# Mutating a minibinder against Immunity protein 26

The target was Immunity protein 26, from bacteria of the family Rhizobiaceae.

Target sequence: MIRGRKQKPGDIVRIDIGNNRHFHAVALTHPLFAFLDEELEAEELVDNLRGRAVIFKLWVIDNAVKSGRWPVVGKLDPATVSALDGATFFRQDLISGKITACDTITNSESPLSFEEADRLECAAVWSPEHVEDRLRDHLDGIPNQWWASMRPRKPIL

Starting sequence of the 65-residue minibinder: MEIIILKLTKKEFKEFVKSLKKKGDDFKYEDLLKFAKGDGILLKDGTLIQFYKNDDDDTITVVIR

Predicted starting complex, target first:
């Protein structure tokens, strides 16, 4: 049966991106994922969790896993999931230009400067096809066009 | 940059979500409601939209960039 199921925190999914290359991602607090670098064959020292090269964290629509596009291939232990979980994203009101931070665990909000937001991911839900495009761009070492389109905008003075 | 602002009833928003699905942007209505506090949705064609739920009149504001 190739049909997927609803994701659960700790699920490890396989993401094929063509040319016999793939990535893994870890489901966190719904709908957050941490995406792991393809070439995690290195061992590391004290910073193993950080050295596992979480390349980015994104919210992704449920159909990525439910449809079976990203099959669940493993499970990460709860303690590691808890340590990995969470992200701060920015929101920008496209009318007022106001920028706030959003914590993906607590849903708390706080003001942000443009410069702070420019170091964060946008609070946005991704389709799996666009995530796959971003993963391919990562391998090629080029900026992803979808990420670029969601950079914060400076207020007009 | 051109910004389009729509104010939709609940029924109109459900039809809007269906129209996205027909175009290949398969977002679930329930999931979009969870993000209806200004979070972005990146459509396949690169359009970024934001949703704001208006509690006062049970409408949803959609901002399209």
């Amino acid at each position: 049966m190739i049909r997927g199921r609803k994701q659960k925190p700790g699920d490890i999914v396989r993401i094929d991106i063509g040319n016999n290359r793939h990535f893994h991602a870890v489901a966190l607090t719904h709908p957050l994922f941490a995406f792991l670098d393809e070439e995690l064959e290195a061992e590391e020292l004290v910073d193993n969790l950080r050295g596992r090269a979480v390349i980015f964290k994104l919210w992704v629509i449920d159909n990525a896993v439910k449809s079976g596009r990203w099959p669940v291939v493993g499970k990460l232990d709860p303690a590691t999931v808890s340590a990995l979980d969470g992200a701060t994203f920015f929101r920008q009101d496209l009318i007022s230009g106001k920028i706030t931070a959003c914590d993906t665990i607590t849903n708390s909000e706080s003001p942000l400067s443009f410069e702070e937001a420019d170091r964060l991911e946008c609070a946005a839900v991704w389709s799996p096809e666009h995530v796959e495009d971003r993963l391919r761009d990562h391998l090629d070492g080029i900026p992803n066009q979808w990420w670029a389109s969601m950079r914060p905008r400076k207020p007009i003075l | 940059m051109e910004i389009i602002i729509l104010k939709l009833t609940k029924k109109e928003f459900k039809e809007f979500v269906k129209s996205l699905k027909k175009k290949g942007d398969d977002f679930k209505y329930e999931d979009l409601l969870k993000f209806a506090k200004g979070d972005g949705i990146l459509l396949k064609d690169g359009t970024l939209i934001q949703f704001y739920k208006n509690d006062d009149d049970d409408t949803i504001t959609v901002v399209i960039r």

The site centred on a target strand whose Ala123 and Val125 formed backbone hydrogen bonds with the binder's second strand. Around it, the target presented hydrophobic side chains, including Trp59, Ile61, Leu94, Ile95, Trp146 and Met150, and charged ones, including Asp62, Arg91, Glu129 and Arg153.

Nothing was measured experimentally; all structures and binding effects were computational predictions. Each trial mutated the template, meaning the best binder so far, and was compared with it.

## Trial 1: Asp39 and Tyr52

Binder aspartate 39 was mutated to lysine, and tyrosine 52 to asparagine. Asp39 had formed a salt bridge with target Arg91 and rested against Trp59 and Ala123; Tyr52 had grazed target Asp93 and Leu94. With the binder carrying both mutations, predicted affinity fell. No reliable binding pose emerged, though repulsion between the new lysine and Arg91 was a plausible cause.

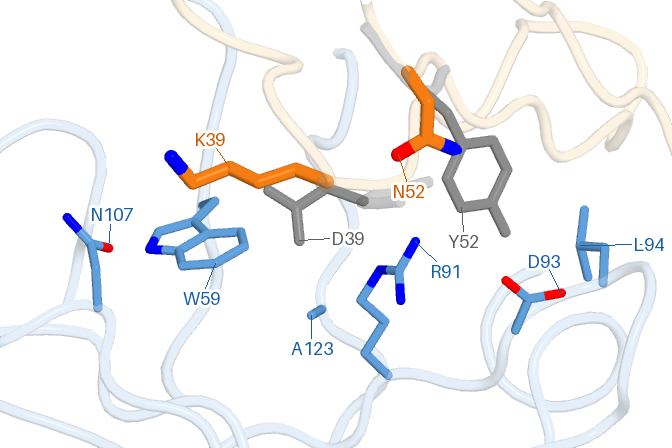
Aspartate 39 to lysine and tyrosine 52 to asparagine (old side chains gray, new orange), with target residues including Trp59, Arg91 and Asp93 in blue. In every panel, a dashed line is a polar contact in that particular model; some don't hold up in repeat predictions, and the text doesn't count them.

## Trial 2: Lys34 and Gly40

Binder lysine 34 was mutated to glutamate, and glycine 40 to threonine. Lys34 had brushed target His30, while Gly40 had paired with the backbone of target Ala123 and Val125. The prediction was a probable improvement, and this variant became the template. Thr40 kept the pairing and added packing against target Ala124, binder Leu48 reached target Ser149, and Glu34 made no lasting contact. Closer strand packing may have helped, but neither mutation was tested alone.

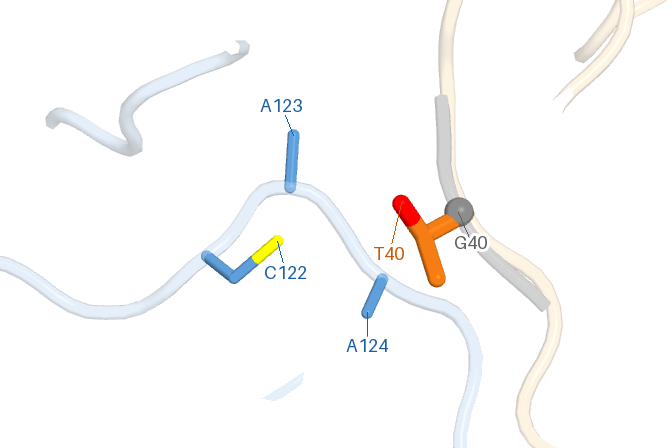
Glycine 40 to threonine, beside target Cys122, Ala123 and Ala124.

## Trial 3: Thr40, Gly46 and Leu48

The binder mutations were threonine 40 to valine, glycine 46 to threonine and leucine 48 to glycine. On the target, Thr40 had contacted the central strand, Gly46 had skimmed Trp146, and Leu48 had covered Ser149 and Met150. Once these were in the sequence, computed affinity was lower. Val40 kept the pairing and reached Met150, Thr46 grazed target His130 and Trp146, and Gly48 lost contact. Removing the leucine or crowding position 46 could have explained the decline.

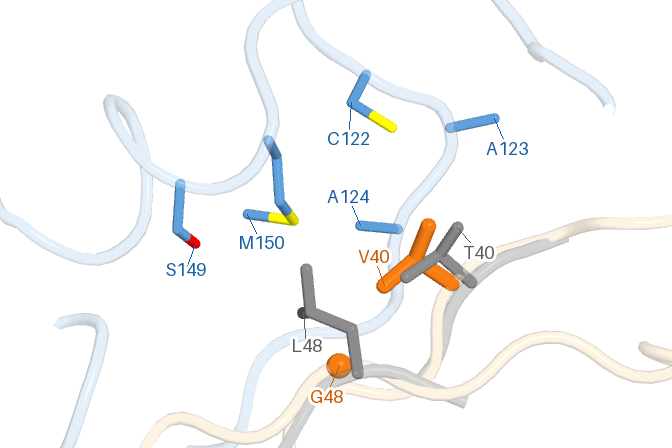
Threonine 40 to valine and leucine 48 to glycine, near target Ala124, Ser149 and Met150.

## Trial 4: Ile5

Binder isoleucine 5, which lay against target Ile95, was mutated to phenylalanine. In the model, the variant performed on par with the template, which was retained. Phe5 also met Ile95, while binder Gln50 stopped packing against target Leu94. The extra bulk apparently offered no net advantage.

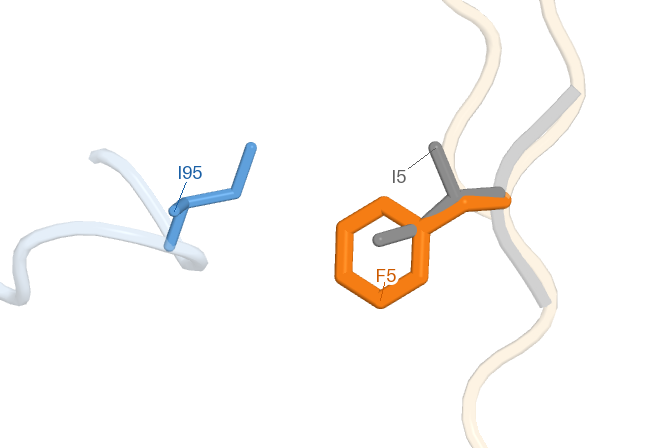
Isoleucine 5 to phenylalanine, beside target Ile95.

## Trial 5: Lys37 and Leu48

Binder lysine 37 was mutated to serine, and leucine 48 to arginine. Lys37 had leaned on the similarly charged target Arg91, and Leu48 on target Ser149 and Met150. Per the model, binding moved downward. Ser37 only skimmed target Arg91 and Glu109; Arg48 kept the leucine's contacts and hydrogen-bonded to the Ser149 backbone. Lost lysine packing, or a charge beside nonpolar Met150, may have outweighed that bond.

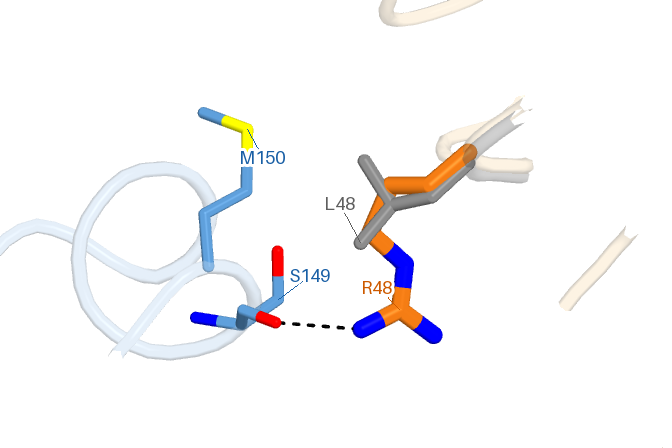
Leucine 48 to arginine, beside target Ser149 and Met150.

## Trial 6: Leu48

Binder leucine 48, seated against target Ser149 and Met150, was mutated to tyrosine. With the binder carrying this mutation, expected affinity fell. Tyr48 kept both contacts and hydrogen-bonded to Ser149. Binder Tyr52 and Val63 gained contacts with target Asp93 and Ile95, respectively, while binder Leu42 lost target Trp126. These contacts did not explain the decline; perhaps the ring fitted less comfortably.

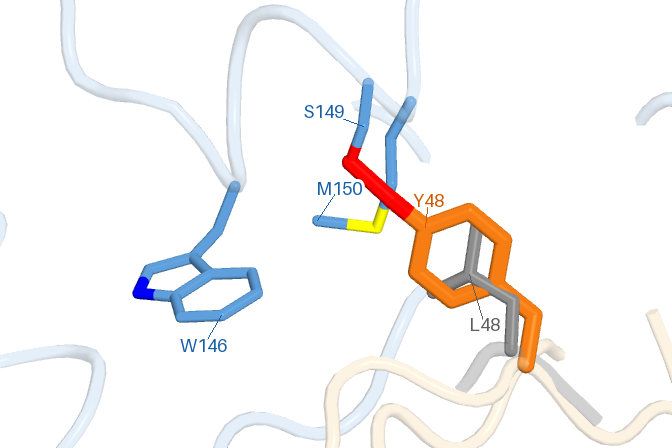
Leucine 48 to tyrosine, near target Trp146, Ser149 and Met150.

## Trial 7: Ile5 and Tyr52

Binder isoleucine 5 was mutated to valine, and tyrosine 52 to phenylalanine. Ile5 had rested on target Ile95, and Tyr52 had lightly touched target Asp93 and Leu94. The prediction was a probable wash, so the template stayed. Val5 still reached Ile95 and Phe52 grazed Asp93, suggesting that these conservative mutations removed little of value.

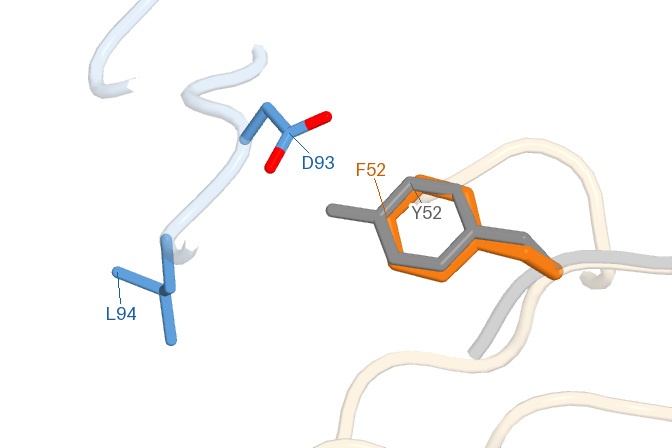
Tyrosine 52 to phenylalanine, near target Asp93 and Leu94.

## Trial 8: Phe27 and Gly38

Binder phenylalanine 27 was mutated to glycine, and glycine 38 to aspartate. Both sat in loops, Phe27 against target Ile61 and Gly38 just reaching target Arg91. Once both mutations were present, predicted affinity was far lower. The binder could not be placed with confidence. Losing the aromatic contact or altering loop flexibility might have been responsible.

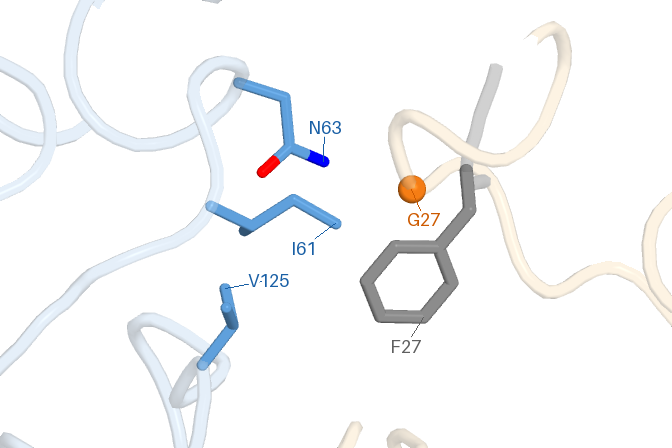
Phenylalanine 27 to glycine, with target Ile61, Asn63 and Val125.

## Trial 9: Gln50

Binder glutamine 50, in the third strand, was mutated to leucine. It had hydrogen-bonded to the backbone of target Gln92 and packed against Leu94. The modelled variant performed worse than the template. Leu50 kept the packing but could not form the bond, and binder Leu42 lost target Met150. The exposed target backbone probably needed a polar partner.

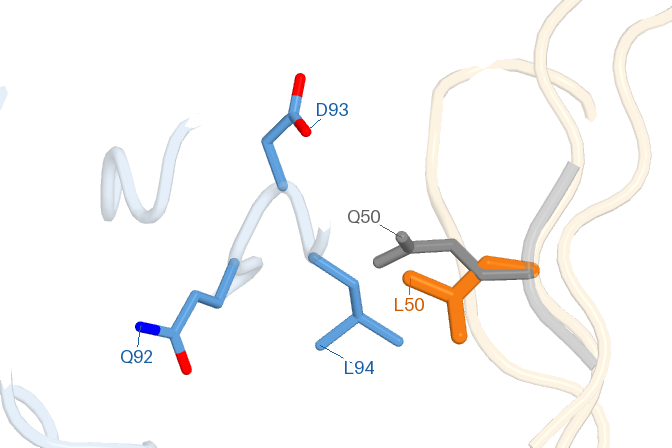
Glutamine 50 to leucine, beside target Gln92, Asp93 and Leu94.

## Trial 10: Asp31

Binder aspartate 31, in the second helix near the likewise negative target Asp62, was mutated to asparagine. Per the model, binding moved neither up nor down, and the template was kept. Asn31 hydrogen-bonded to Asp62. The lack of benefit suggested that the original repulsion had cost little.

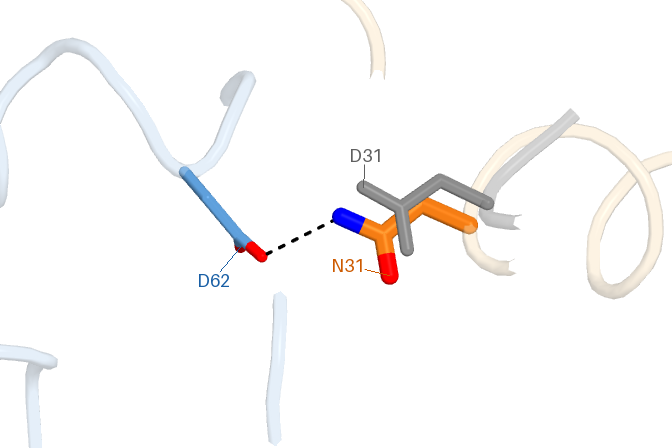
Aspartate 31 to asparagine, beside target Asp62.

## Trial 11: Thr40, Leu48 and Phe51

The binder mutations were threonine 40 to alanine, leucine 48 to isoleucine and phenylalanine 51 to leucine. Thr40 had lain along the target strand and Leu48 against target Ser149 and Met150; Phe51 had no persistent target contact. With all three mutations, predicted affinity held steady, leaving the template in place. Ala40 and Ile48 preserved their predecessors' contacts, which probably explained the tolerance, and Leu51 stayed outside the interface.

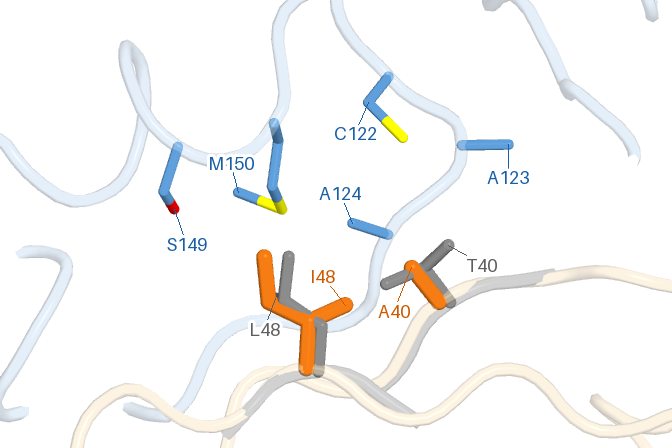
Threonine 40 to alanine and leucine 48 to isoleucine, near target Ala124, Ser149 and Met150.

## Trial 12: Phe27, Lys37 and Leu48

Binder phenylalanine 27 was mutated to leucine, lysine 37 to leucine, and leucine 48 to glutamate. On the target, Phe27 had met Ile61, Lys37 had met Arg91, and Leu48 had covered Ser149 and Met150. The prediction was a probable impairment. Leu27 lost contact, Leu37 scarcely reached Arg91, and Glu48 hydrogen-bonded to Ser149 while lying against Met150, which binder Leu42 no longer contacted. Reduced packing and a poorly placed charge were both possible causes.

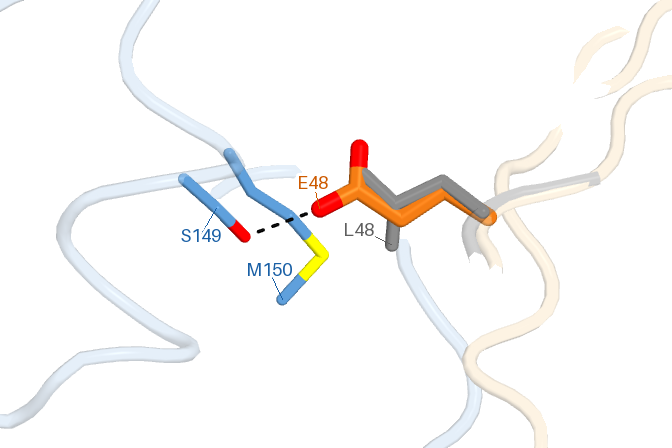
Leucine 48 to glutamate, beside target Ser149 and Met150.

## Trial 13: Met1, Phe27 and Phe35

Binder methionine 1 was mutated to glutamate, phenylalanine 27 to tyrosine, and phenylalanine 35 to histidine. On the target, Met1 had rested against Arg153, Phe27 against Ile61, and Phe35 against Pro31 and Val125. Once these mutations were in the sequence, computed affinity was far higher, and the variant became the template.

Glu1 formed a salt bridge with Arg153, Tyr27 spanned Ile61 and Val125, and His35 met target Trp59 and Val125, although binder Leu42 lost target Met150. Charge pairing and rearranged ring packing may both have contributed, but their effects could not be separated.

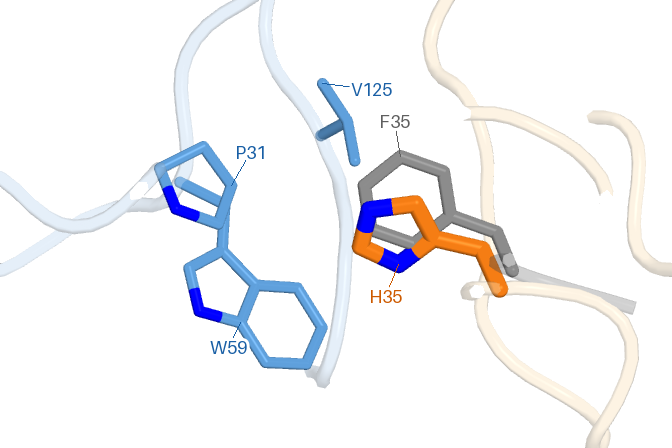
Phenylalanine 35 to histidine, among target Pro31, Trp59 and Val125.

## Trial 14: Asp39

Binder aspartate 39 was mutated to leucine. This loop residue had touched target Trp59 and formed the salt bridge with target Arg91. In the model, the variant performed far worse than the template. Leu39 retained Trp59, but the bridge vanished, and binder His35 lost target Trp59 and Val125. The carboxylate seemed both to anchor its loop and to support neighbouring packing.

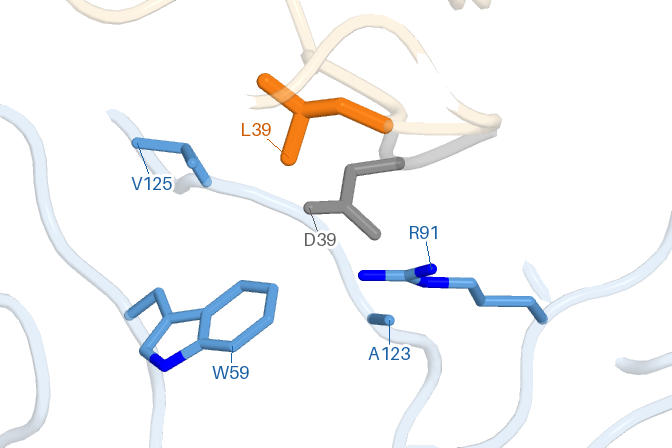
Aspartate 39 to leucine, near target Trp59, Arg91 and Val125.

## Trial 15: Ile3 and Lys44

Binder isoleucine 3 was mutated to leucine, and lysine 44 to leucine. Ile3 had grazed target Arg153; Lys44 had made a salt bridge with target Glu129 and a backbone hydrogen bond to His130. Per the model, binding moved upward, making this the new template.

Leu3 settled against target Leu94 and Ile95, while Leu44 packed against Glu129 and kept its backbone bond. Binder Gln50 and Tyr52 gained hydrogen bonds to the target's Leu94 backbone and Asp93, respectively. Binder Leu42 regained target Met150, though binder Leu48 lost target Ser149. Together, the gains plausibly outweighed the lost bridge.

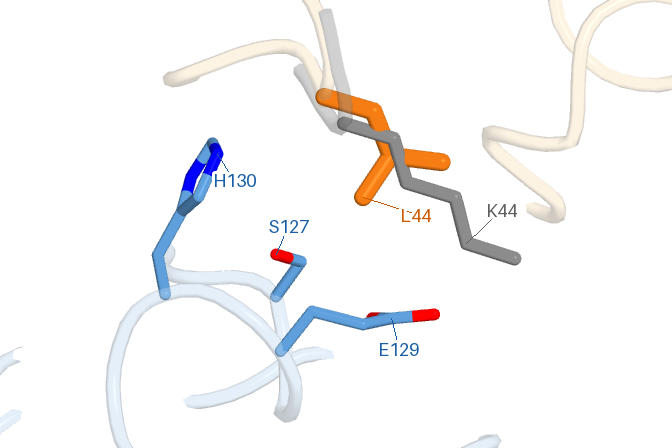
Lysine 44 to leucine, beside target Ser127, Glu129 and His130.

## Trial 16: Gly46

Binder glycine 46, which lightly touched target His130 and Trp146, was mutated to lysine. With the binder carrying this mutation, predicted affinity fell sharply. Lys46 hydrogen-bonded to target Gln145 and leaned on Trp146, but binder Asp26, Tyr27 and Leu42 lost packing against target Asn63, Val125 and Met150, respectively. The long side chain may have nudged the whole binder out of position.

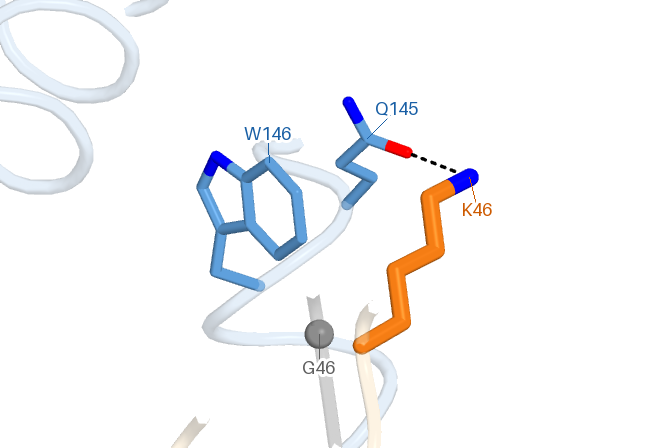
Glycine 46 to lysine, beside target Gln145 and Trp146.

## Trial 17: Asp31

Binder aspartate 31, still close to target Asp62, was mutated to glutamate. The prediction was a probable improvement, and the mutation entered the template. Despite their like charges, Glu31 packed against Asp62 and hydrogen-bonded to its backbone. Binder Leu44 gained target Ser127, while binder Lys37 stopped packing against target Arg91. Since asparagine had made no clear difference on an earlier template, reach probably mattered more than charge.

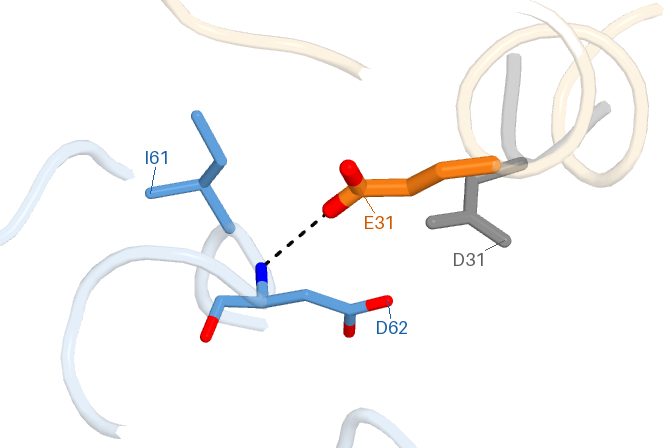
Aspartate 31 to glutamate, beside target Ile61 and Asp62.

## Trial 18: Leu43 and Gln50

Binder leucine 43 was mutated to glutamate, and glutamine 50 to methionine. Leu43 had brushed target His130; Gln50 had hydrogen-bonded to the backbone of target Gln92 and Leu94. Once both mutations were present, expected affinity was far lower. The pose was too uncertain to assign contacts. Methionine's lack of an amide, or a new charge in the pairing strand, could have been the cause.

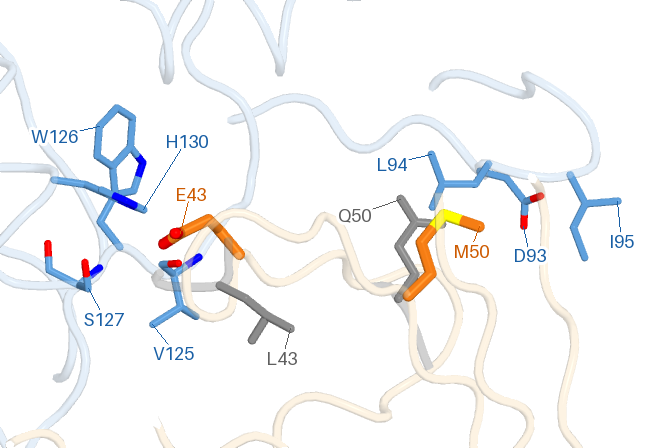
Leucine 43 to glutamate and glutamine 50 to methionine, laid onto the template's pose near target Leu94 and His130.

## Trial 19: Glu1, Leu3 and Glu31

Binder glutamate 1 was mutated to methionine, leucine 3 to proline, and glutamate 31 to serine. On the target, Glu1 had paired with Arg153, Leu3 had covered Leu94 and Ile95, and Glu31 had engaged Asp62. The modelled variant performed far worse than the template. Met1 and Ser31 only grazed the former partners, Pro3 lost contact, and the hydrogen bonds gained in trial 15 disappeared. These losses probably added up, though no single mutation could be blamed.

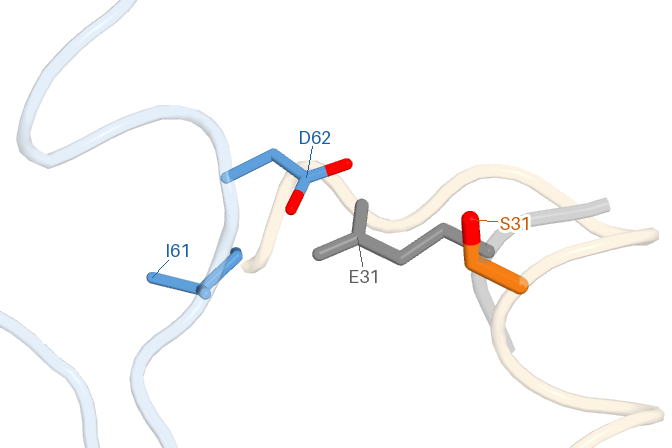
Glutamate 31 to serine, near target Ile61 and Asp62.

## The resulting design

The best design came from trial 17 and also carried the mutations of trials 2, 13 and 15. It was predicted to bind far better than the starting binder, with a confidently modelled interface.

Final sequence: EELIILKLTKKEFKEFVKSLKKKGDDYKYEELLEHAKGDTILLLDGTLIQFYKNDDDDTITVVIR

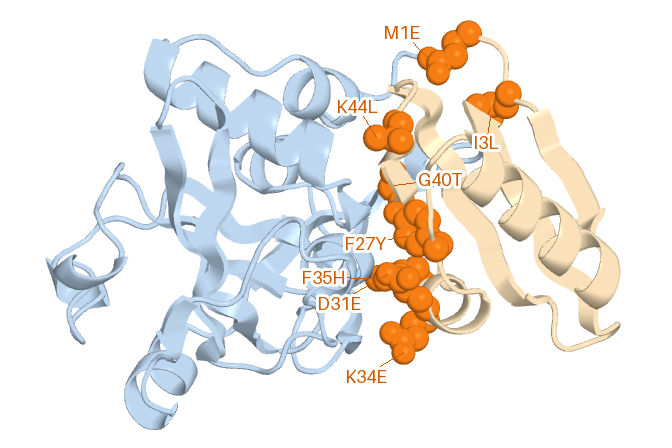
The final complex, with the target pale blue, the binder pale orange and side chains that differ from the start as orange spheres.

## What the predictions favored

The predictions favored a binder strand paired with target Ala123 and Val125, with a small side chain, threonine or alanine, at position 40. Binder Ile41 and Leu42, never mutated, supplied hydrophobic packing alongside. Single mutations supported aspartate at binder position 39 for target Arg91, glutamine at 50 for the target backbone around Gln92, and glutamate's reach at 31 for target Asp62.

Combined mutations gave less direct support to binder Glu1 opposite target Arg153, the rings of binder Tyr27 and His35 over target Trp59, Ile61 and Val125, and leucines at binder positions 3 and 44. Position 48 suited leucine or isoleucine against target Met150, while position 5 accepted hydrophobic side chains of several sizes.

The predictions argued against removing the charge at binder position 39 or the amide at 50, and against enlarging Gly46. Variants lacking a ring at 27, or carrying glycine, tyrosine or a charged residue at 48, also fared poorly, even when they added a hydrogen bond.